# Designing a nanobody against a Costars domain protein

The target is a Costars domain-containing protein from Sar, the broad eukaryotic group that includes diatoms and ciliates. The sequence used here may be one domain of it.

Target sequence: MQDKINDEIEELKKDIQRLGKKNTLGKFSVPFGQLFDDEKAQQYYEALVGTLKAAKKQGVVDFQGQILLKGQHDKIEIILNQE

The site has two neighbouring parts. One is the stretch K22, N23, T24, L25 and G26, where strand residues flank a short loop at T24 and L25. The other combines the loop residues D62, F63 and Q64 with E77 and I79 on a strand. The surface is mixed: greasy at L25, F63 and I79, polar at N23, T24 and Q64, and charged at K22, D62 and E77.

The binder is a nanobody, a single antibody domain that makes most of its contacts through three loops, CDR1 to CDR3. Its residues are numbered sequentially along the chain, not by an antibody scheme.

Starting binder sequence: QVQLVETGGGLVQAGGSLRLSCAASGSTSSIKVVGWFRQAPGKEREFVATIALSDGSTYYADSVKGRFTISRDNGKNMVYLQMHSLKPEDTAIYYCAALLDLLRATPEGWDYWGQGTQVTVSS

Every structure and outcome below is computed, not measured at the bench. Each trial is compared with the working design, the best one so far.

## 1. Y59I and T106F

The first trial makes two edits: Y to I at position 59 and T to F at position 106. Y59, in CDR2, lies against the target's T24, L25 and G26. T106, in CDR3, touches the target's E77.

Together the edits are predicted to impair binding severely, so the working design stays as it is. The model no longer places the binder with confidence, leaving no new contacts to interpret. Both edits swap a side chain carrying a hydroxyl for a purely greasy one, which may suit this partly polar surface poorly. The trial cannot say which edit matters more.

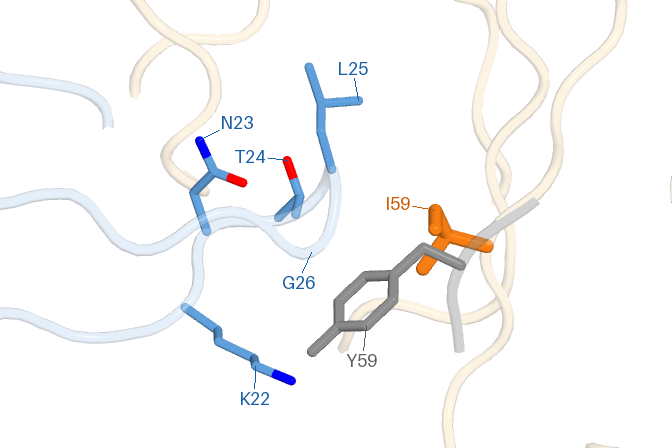
Close-up of Y59I, with the old side chain in gray, the new one in orange and the target's K22, N23, T24, L25 and G26 in blue. Throughout, dashed lines are the polar contacts of just the one model drawn; some don't hold up in repeat predictions, and the text doesn't count them.

## 2. Y59F and A105Q

Here Y becomes F at position 59 and A becomes Q at position 105. Y59 covers T24, L25 and G26 as before. A105, in CDR3, rests on the target's N23 and L25, while its backbone hydrogen-bonds to T24.

By the score the pair is far inferior to the working design, which is kept. Again the binder has no dependable placement. Phenylalanine keeps tyrosine's ring and gives up only the hydroxyl, whereas glutamine is much bulkier than alanine. Crowding at 105 is therefore one plausible reading, but the edits came together and neither can be blamed alone.

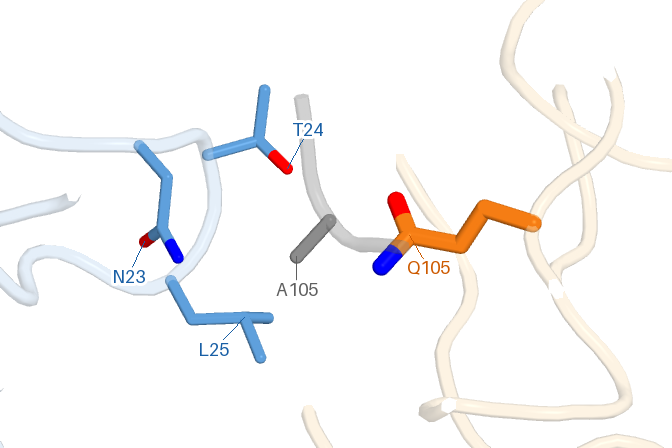
Close-up of A105Q, laid onto the earlier design's pose, with the target's N23, T24 and L25.

## 3. P107E

This trial has a single edit, P to E at position 107. P107 sits in CDR3 and leans on the target's T24.

The edit is expected to enhance affinity, and E107 is carried forward. The new side chain meets the same residue, T24, so the contacts do not explain the gain. A polar, charged group may simply be more at ease than proline beside a threonine at the edge of the interface.

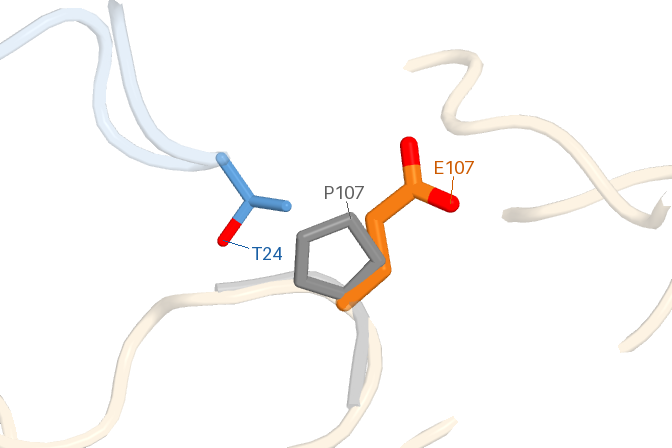
Close-up of P107E beside the target's T24.

## 4. T50P and Y59W

Two CDR2 edits come next: T to P at position 50 and Y to W at position 59. The side chain of T50 hydrogen-bonds to the backbone of the target's T24 and also rests against that residue. Y59 still spans T24, L25 and G26.

This pair is expected to reduce affinity sharply, and the working design is unchanged. The model finds no reliable placement. Proline has no hydroxyl with which to replace the hydrogen bond from T50, a likely part of the problem. Tryptophan, larger than tyrosine, may contribute too.

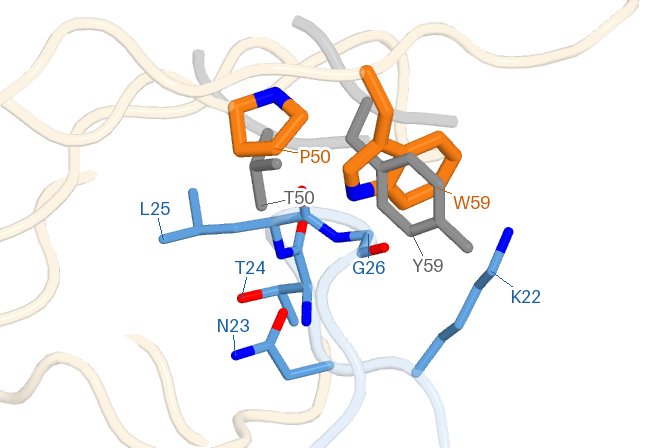
Close-up of Y59W and T50P, with the target's K22, N23, T24, L25 and G26.

## 5. L102P and E107D

Both edits fall in CDR3: L to P at position 102 and E to D at position 107. L102 makes only glancing contact with the target's L25 and I79. E107 rests against T24.

Predicted binding is essentially unchanged, and the working design stays in place. P102 keeps the same light touch on L25 and I79, while D107 has only a marginal contact with T24. Aspartate carries the same charge as glutamate on a shorter side chain, which fits the weaker contact. Opposing small effects could be hidden in the pair.

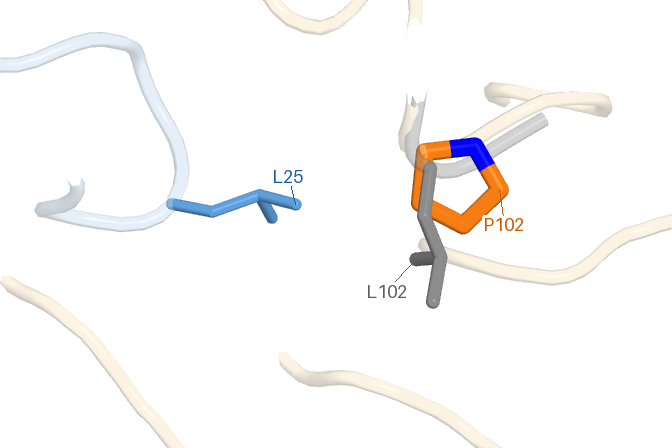
Close-up of L102P beside the target's L25.

## 6. A52R and D101N

The edits are A to R at position 52, in CDR2, and D to N at position 101, in CDR3. Neither original residue has a steady contact with the target.

By the score the new version is superior, so R52 and N101 both join the working design. R52 still has no steady target contact, but N101 now hydrogen-bonds to the target's Q64. Asparagine and glutamine both carry neutral amide groups, which pair well, and this bond is a reasonable candidate for the gain. The contribution of R52 remains unknown.

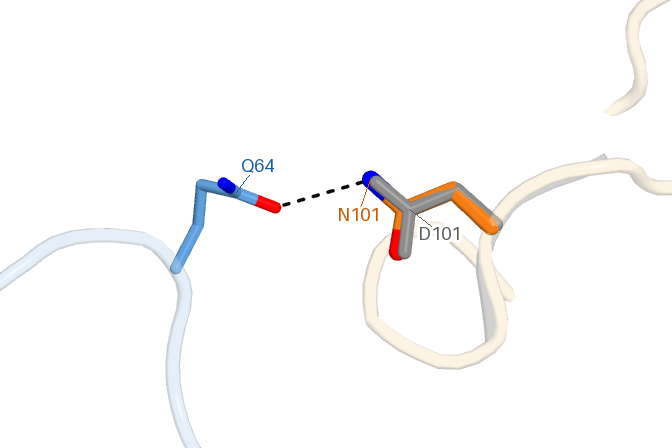
Close-up of D101N beside the target's Q64.

## 7. Y59D and A105G

Y becomes D at position 59, and A becomes G at position 105. Y59 lies over T24, L25 and G26. A105 touches N23 and L25, with its backbone bonded to T24.

The combination is predicted to impair binding badly, and neither edit is kept. No trustworthy arrangement of the two proteins emerges. Aspartate puts a small negative charge where a broad aromatic ring met the greasy L25, a poor exchange on chemical grounds. Glycine also removes alanine's methyl group, so the blame may be shared.

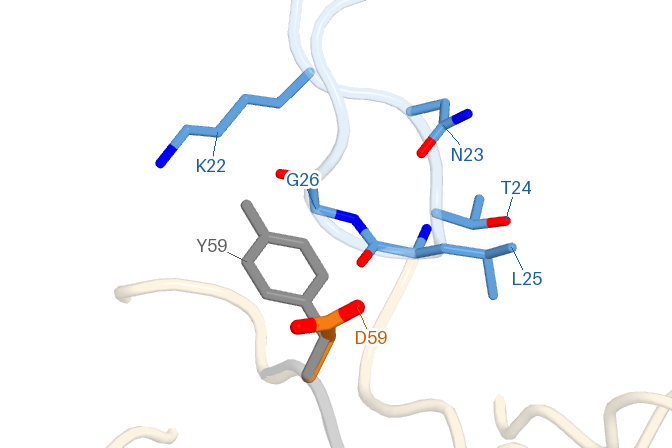
Close-up of Y59D, laid onto the earlier design's pose, with the target's K22, N23, T24, L25 and G26.

## 8. Y59D and L103Q

Y to D at position 59 appears again, now with L to Q at position 103. Y59 has the same T24, L25 and G26 contacts. L103, in CDR3, reaches the other part of the site, against the target's D62, F63, Q64 and I79.

A large loss of affinity is expected, and the working design holds. The binder's position on the target is once more uncertain. Glutamine is polar where leucine offered a greasy surface to F63 and I79, so both edits plausibly weaken hydrophobic contact. Their separate effects remain unresolved.

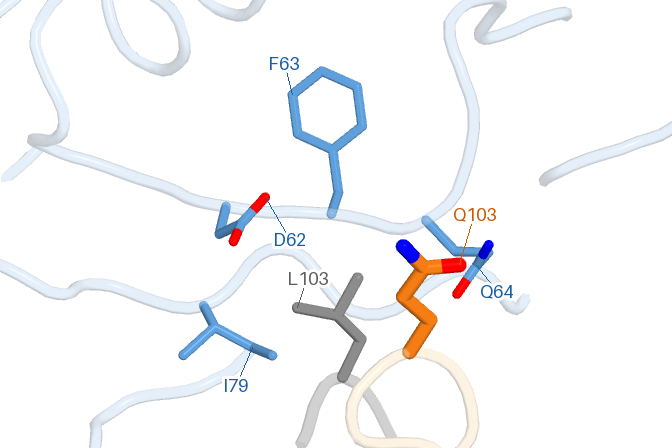
Close-up of L103Q, laid onto the earlier design's pose, with the target's D62, F63, Q64 and I79.

## 9. A105H and W110L

These CDR3 edits are A to H at position 105 and W to L at position 110. A105 contacts N23 and L25 and bonds to T24 through its backbone. W110 both hydrogen-bonds to T24 and rests against it.

The score puts this version far below the working design, which continues unaltered. The model cannot settle on a pose. Leucine's side chain cannot form hydrogen bonds, so it cannot stand in for tryptophan's at T24. Histidine is also much larger than alanine, and the trial does not separate the two changes.

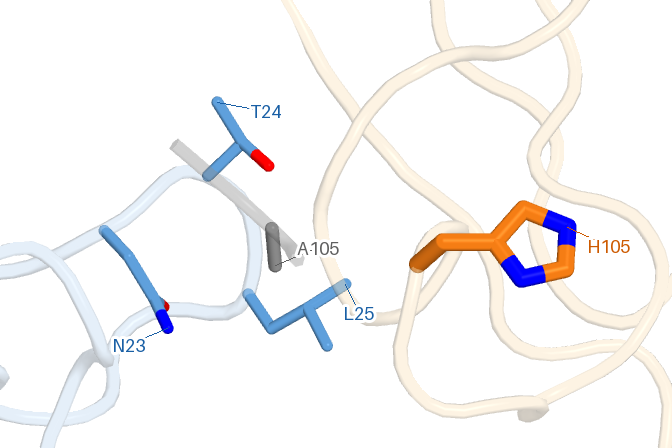
Close-up of A105H, laid onto the earlier design's pose, with the target's N23, T24 and L25.

## 10. L103P

This is a single edit, L to P at position 103. L103 lies against D62, F63, Q64 and I79.

Proline here is predicted to impair binding heavily, and L103 remains. Confidence in the binder's placement is lost. With no other edit present, the effect belongs to this position. Proline is still nonpolar, but it is smaller and more rigid than leucine, so it probably fills the space beside F63 less well.

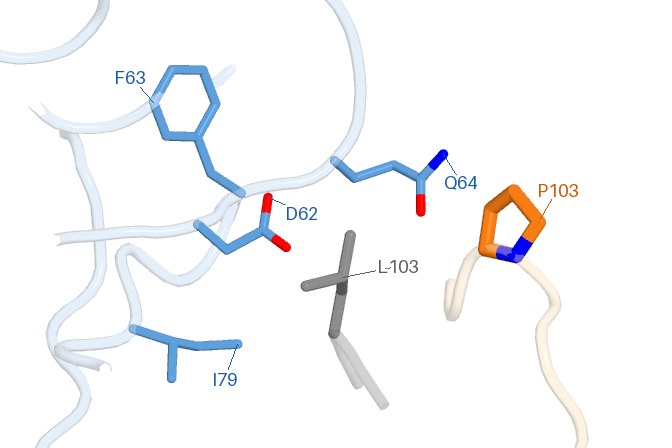
Close-up of L103P, laid onto the earlier design's pose, with the target's D62, F63, Q64 and I79.

## 11. V33P and L103I

V becomes P at position 33, in CDR1, and L becomes I at position 103. V33 touches the target's L25, and L103 sits against D62, F63, Q64 and I79.

Affinity is expected to drop steeply, so both edits are set aside. Yet P33 still meets L25, and I103 meets all of L103's former partners. The differences lie nearby: L102 rests more fully on L25, while T50 loses its close contact with T24 and A105 loses N23. These shifts may matter, but they hardly account for so large a loss.

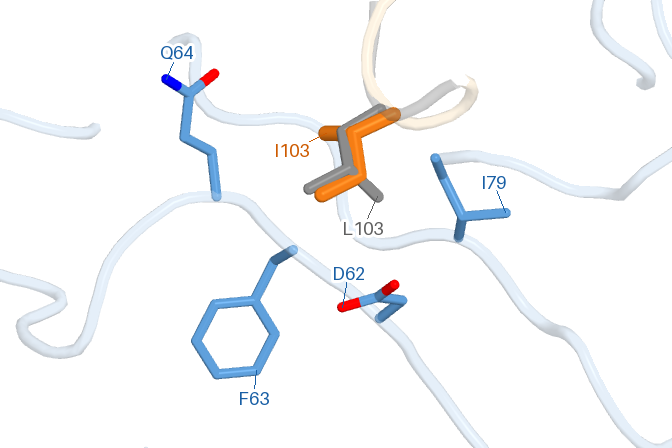
Close-up of L103I with the target's D62, F63, Q64 and I79.

## 12. T50F and L103F

Both edits bring in phenylalanine, replacing T at position 50 and L at position 103. T50 hydrogen-bonds through its side chain to the backbone of T24 and rests against it. L103 covers D62, F63, Q64 and I79.

The double edit is far inferior by the score, and the working design survives intact. No confident placement is available to examine. Phenylalanine lacks the hydroxyl that T50 uses at T24, which offers one likely reason. What F103 does by itself is not shown here.

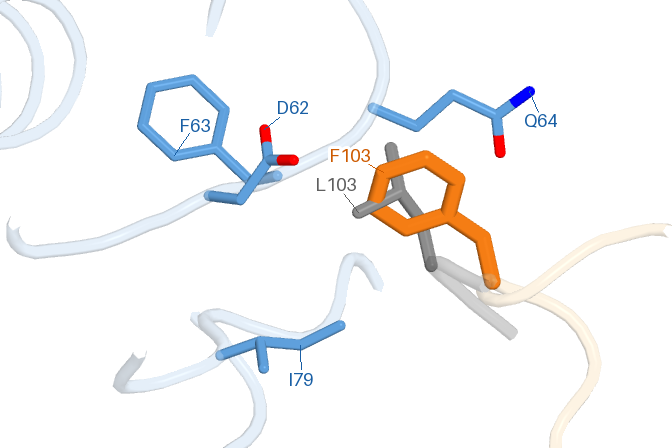
Close-up of L103F with the target's D62, F63, Q64 and I79.

## 13. T50D and L102F

The edits are T to D at position 50 and L to F at position 102. T50 bonds to the backbone of T24 and sits against that residue, whereas L102 only grazes L25 and I79.

Binding is predicted to suffer greatly, and neither edit is adopted. The modelled pose is again unreliable. Aspartate replaces a neutral hydroxyl with a negative charge, which may disturb the close fit at T24. The larger ring at 102 could also play a part.

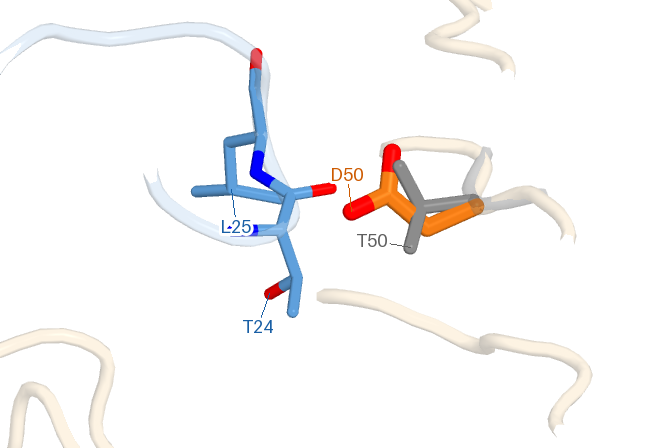
Close-up of T50D, laid onto the earlier design's pose, with the target's T24 and L25.

## 14. Y59S and E107Y

Y becomes S at position 59, while E becomes Y at position 107. Y59 spans T24, L25 and G26. E107 in the current working design has only a slight contact with T24.

Together they are expected to reduce affinity by a wide margin, leaving the working design as it was. S59 reaches only L25, and T50 shifts its contact from T24 to L25. Y107 does rest more firmly on T24, but that does not rescue the design. Serine keeps a hydroxyl but loses the ring, so lost surface at 59 is the likelier cause.

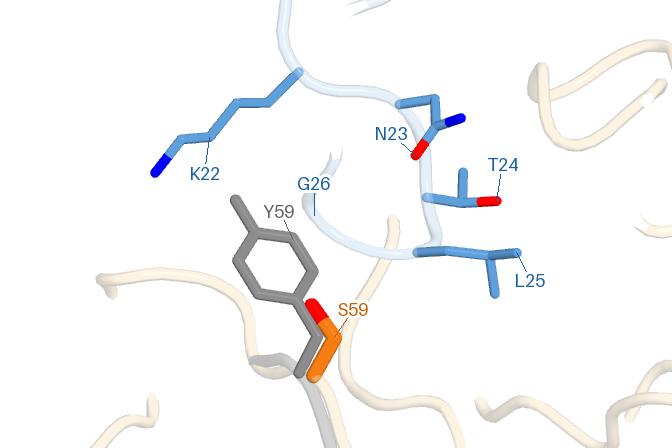
Close-up of Y59S with the target's K22, N23, T24, L25 and G26.

## 15. L103F and W110Y

In CDR3, L becomes F at position 103 and W becomes Y at position 110. L103 lies against D62, F63, Q64 and I79. W110 hydrogen-bonds to T24 and rests on it.

The pair is predicted to improve binding, and F103 and Y110 enter the working design. F103 keeps D62, F63 and Q64 but gives up I79, while Y110 retains both the hydrogen bond and the contact with T24. An aromatic ring next to the target's F63 is a favourable match, though the gain cannot be assigned to either edit.

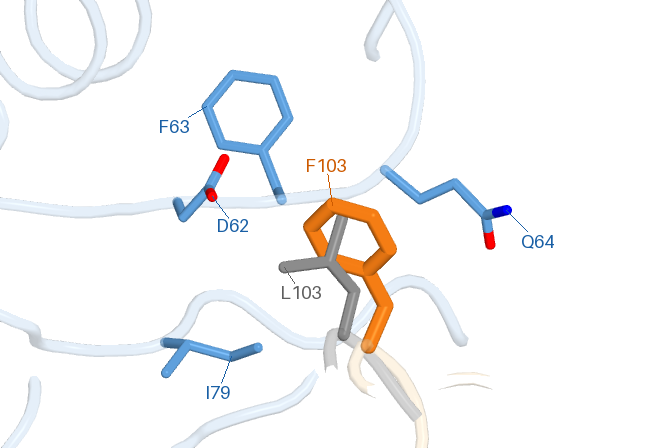
Close-up of L103F with the target's D62, F63, Q64 and I79.

## 16. F103V

One edit is made, F to V at position 103. F103 sits against D62, F63 and Q64.

Valine is expected to reduce affinity strongly, so F103 stays. V103 still touches the same target residues, but N101 loses its hydrogen bond to Q64. Valine is smaller and has no ring, so it probably supports this part of the interface less well.

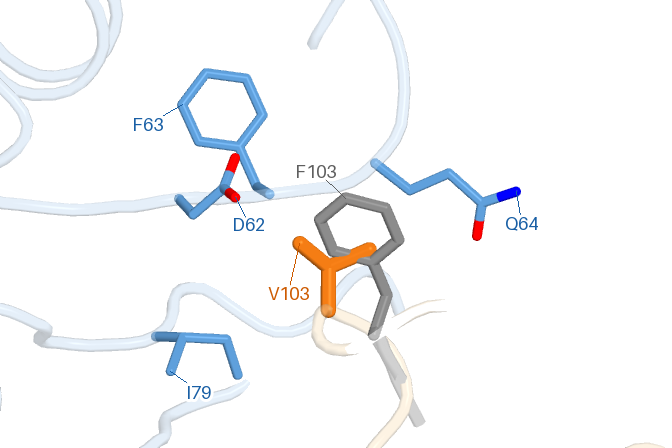
Close-up of F103V with the target's D62, F63, Q64 and I79.

## The final design

The best design overall is the one from trial 15. It carries A52R, D101N, L103F, P107E and W110Y, and is predicted to bind far better than the starting nanobody.

Final binder sequence: QVQLVETGGGLVQAGGSLRLSCAASGSTSSIKVVGWFRQAPGKEREFVATIRLSDGSTYYADSVKGRFTISRDNGKNMVYLQMHSLKPEDTAIYYCAALLNLFRATEEGYDYWGQGTQVTVSS

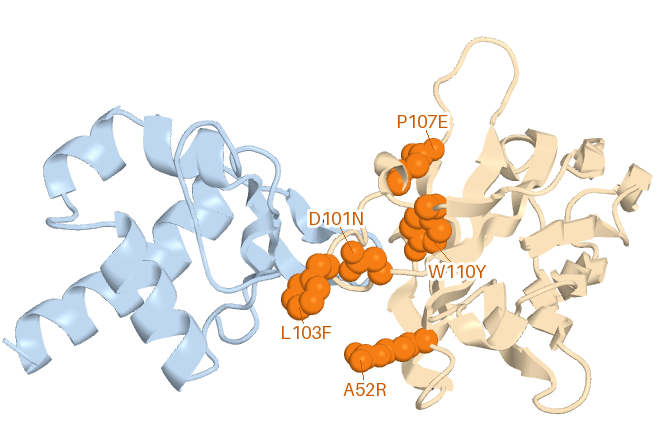
The whole final complex, with the target in pale blue, the binder in pale orange and the side chains that differ from the start as orange spheres.

## What this target wants from a binder

The predictions favor a binder that holds the T24 and L25 loop while filling the patch around F63.

At the first part, Y59 looks best left as tyrosine: every design with isoleucine, phenylalanine, tryptophan, aspartate or serine there fares much worse, though always alongside a second edit. T50 follows the same pattern. Its small side chain with a hydroxyl suits T24, and proline, phenylalanine and aspartate all appear in poor pairs. Alanine is the safe choice at 105, where glutamine, glycine and histidine appear only in failing combinations. Position 110 seems to want an aromatic residue that can hydrogen-bond to T24, as tryptophan and tyrosine both do.

At the second part, position 103 calls for a large greasy side chain. The evidence against proline and valine is the cleanest, since each was tested alone. Phenylalanine belongs to the best design, but its own share of the gain is unproven. Beside it, asparagine at 101 offers a fitting partner for Q64.

At the edge, glutamate at 107 is favored over proline, and the effect is isolated even if its cause is unclear. Things to avoid are charge or lost bulk at 59, loss of the hydroxyl at 50, and small or polar side chains at 103. A residue can also keep its contacts and still belong to a much weaker predicted binder, so a list of contacts is a guide, not a verdict.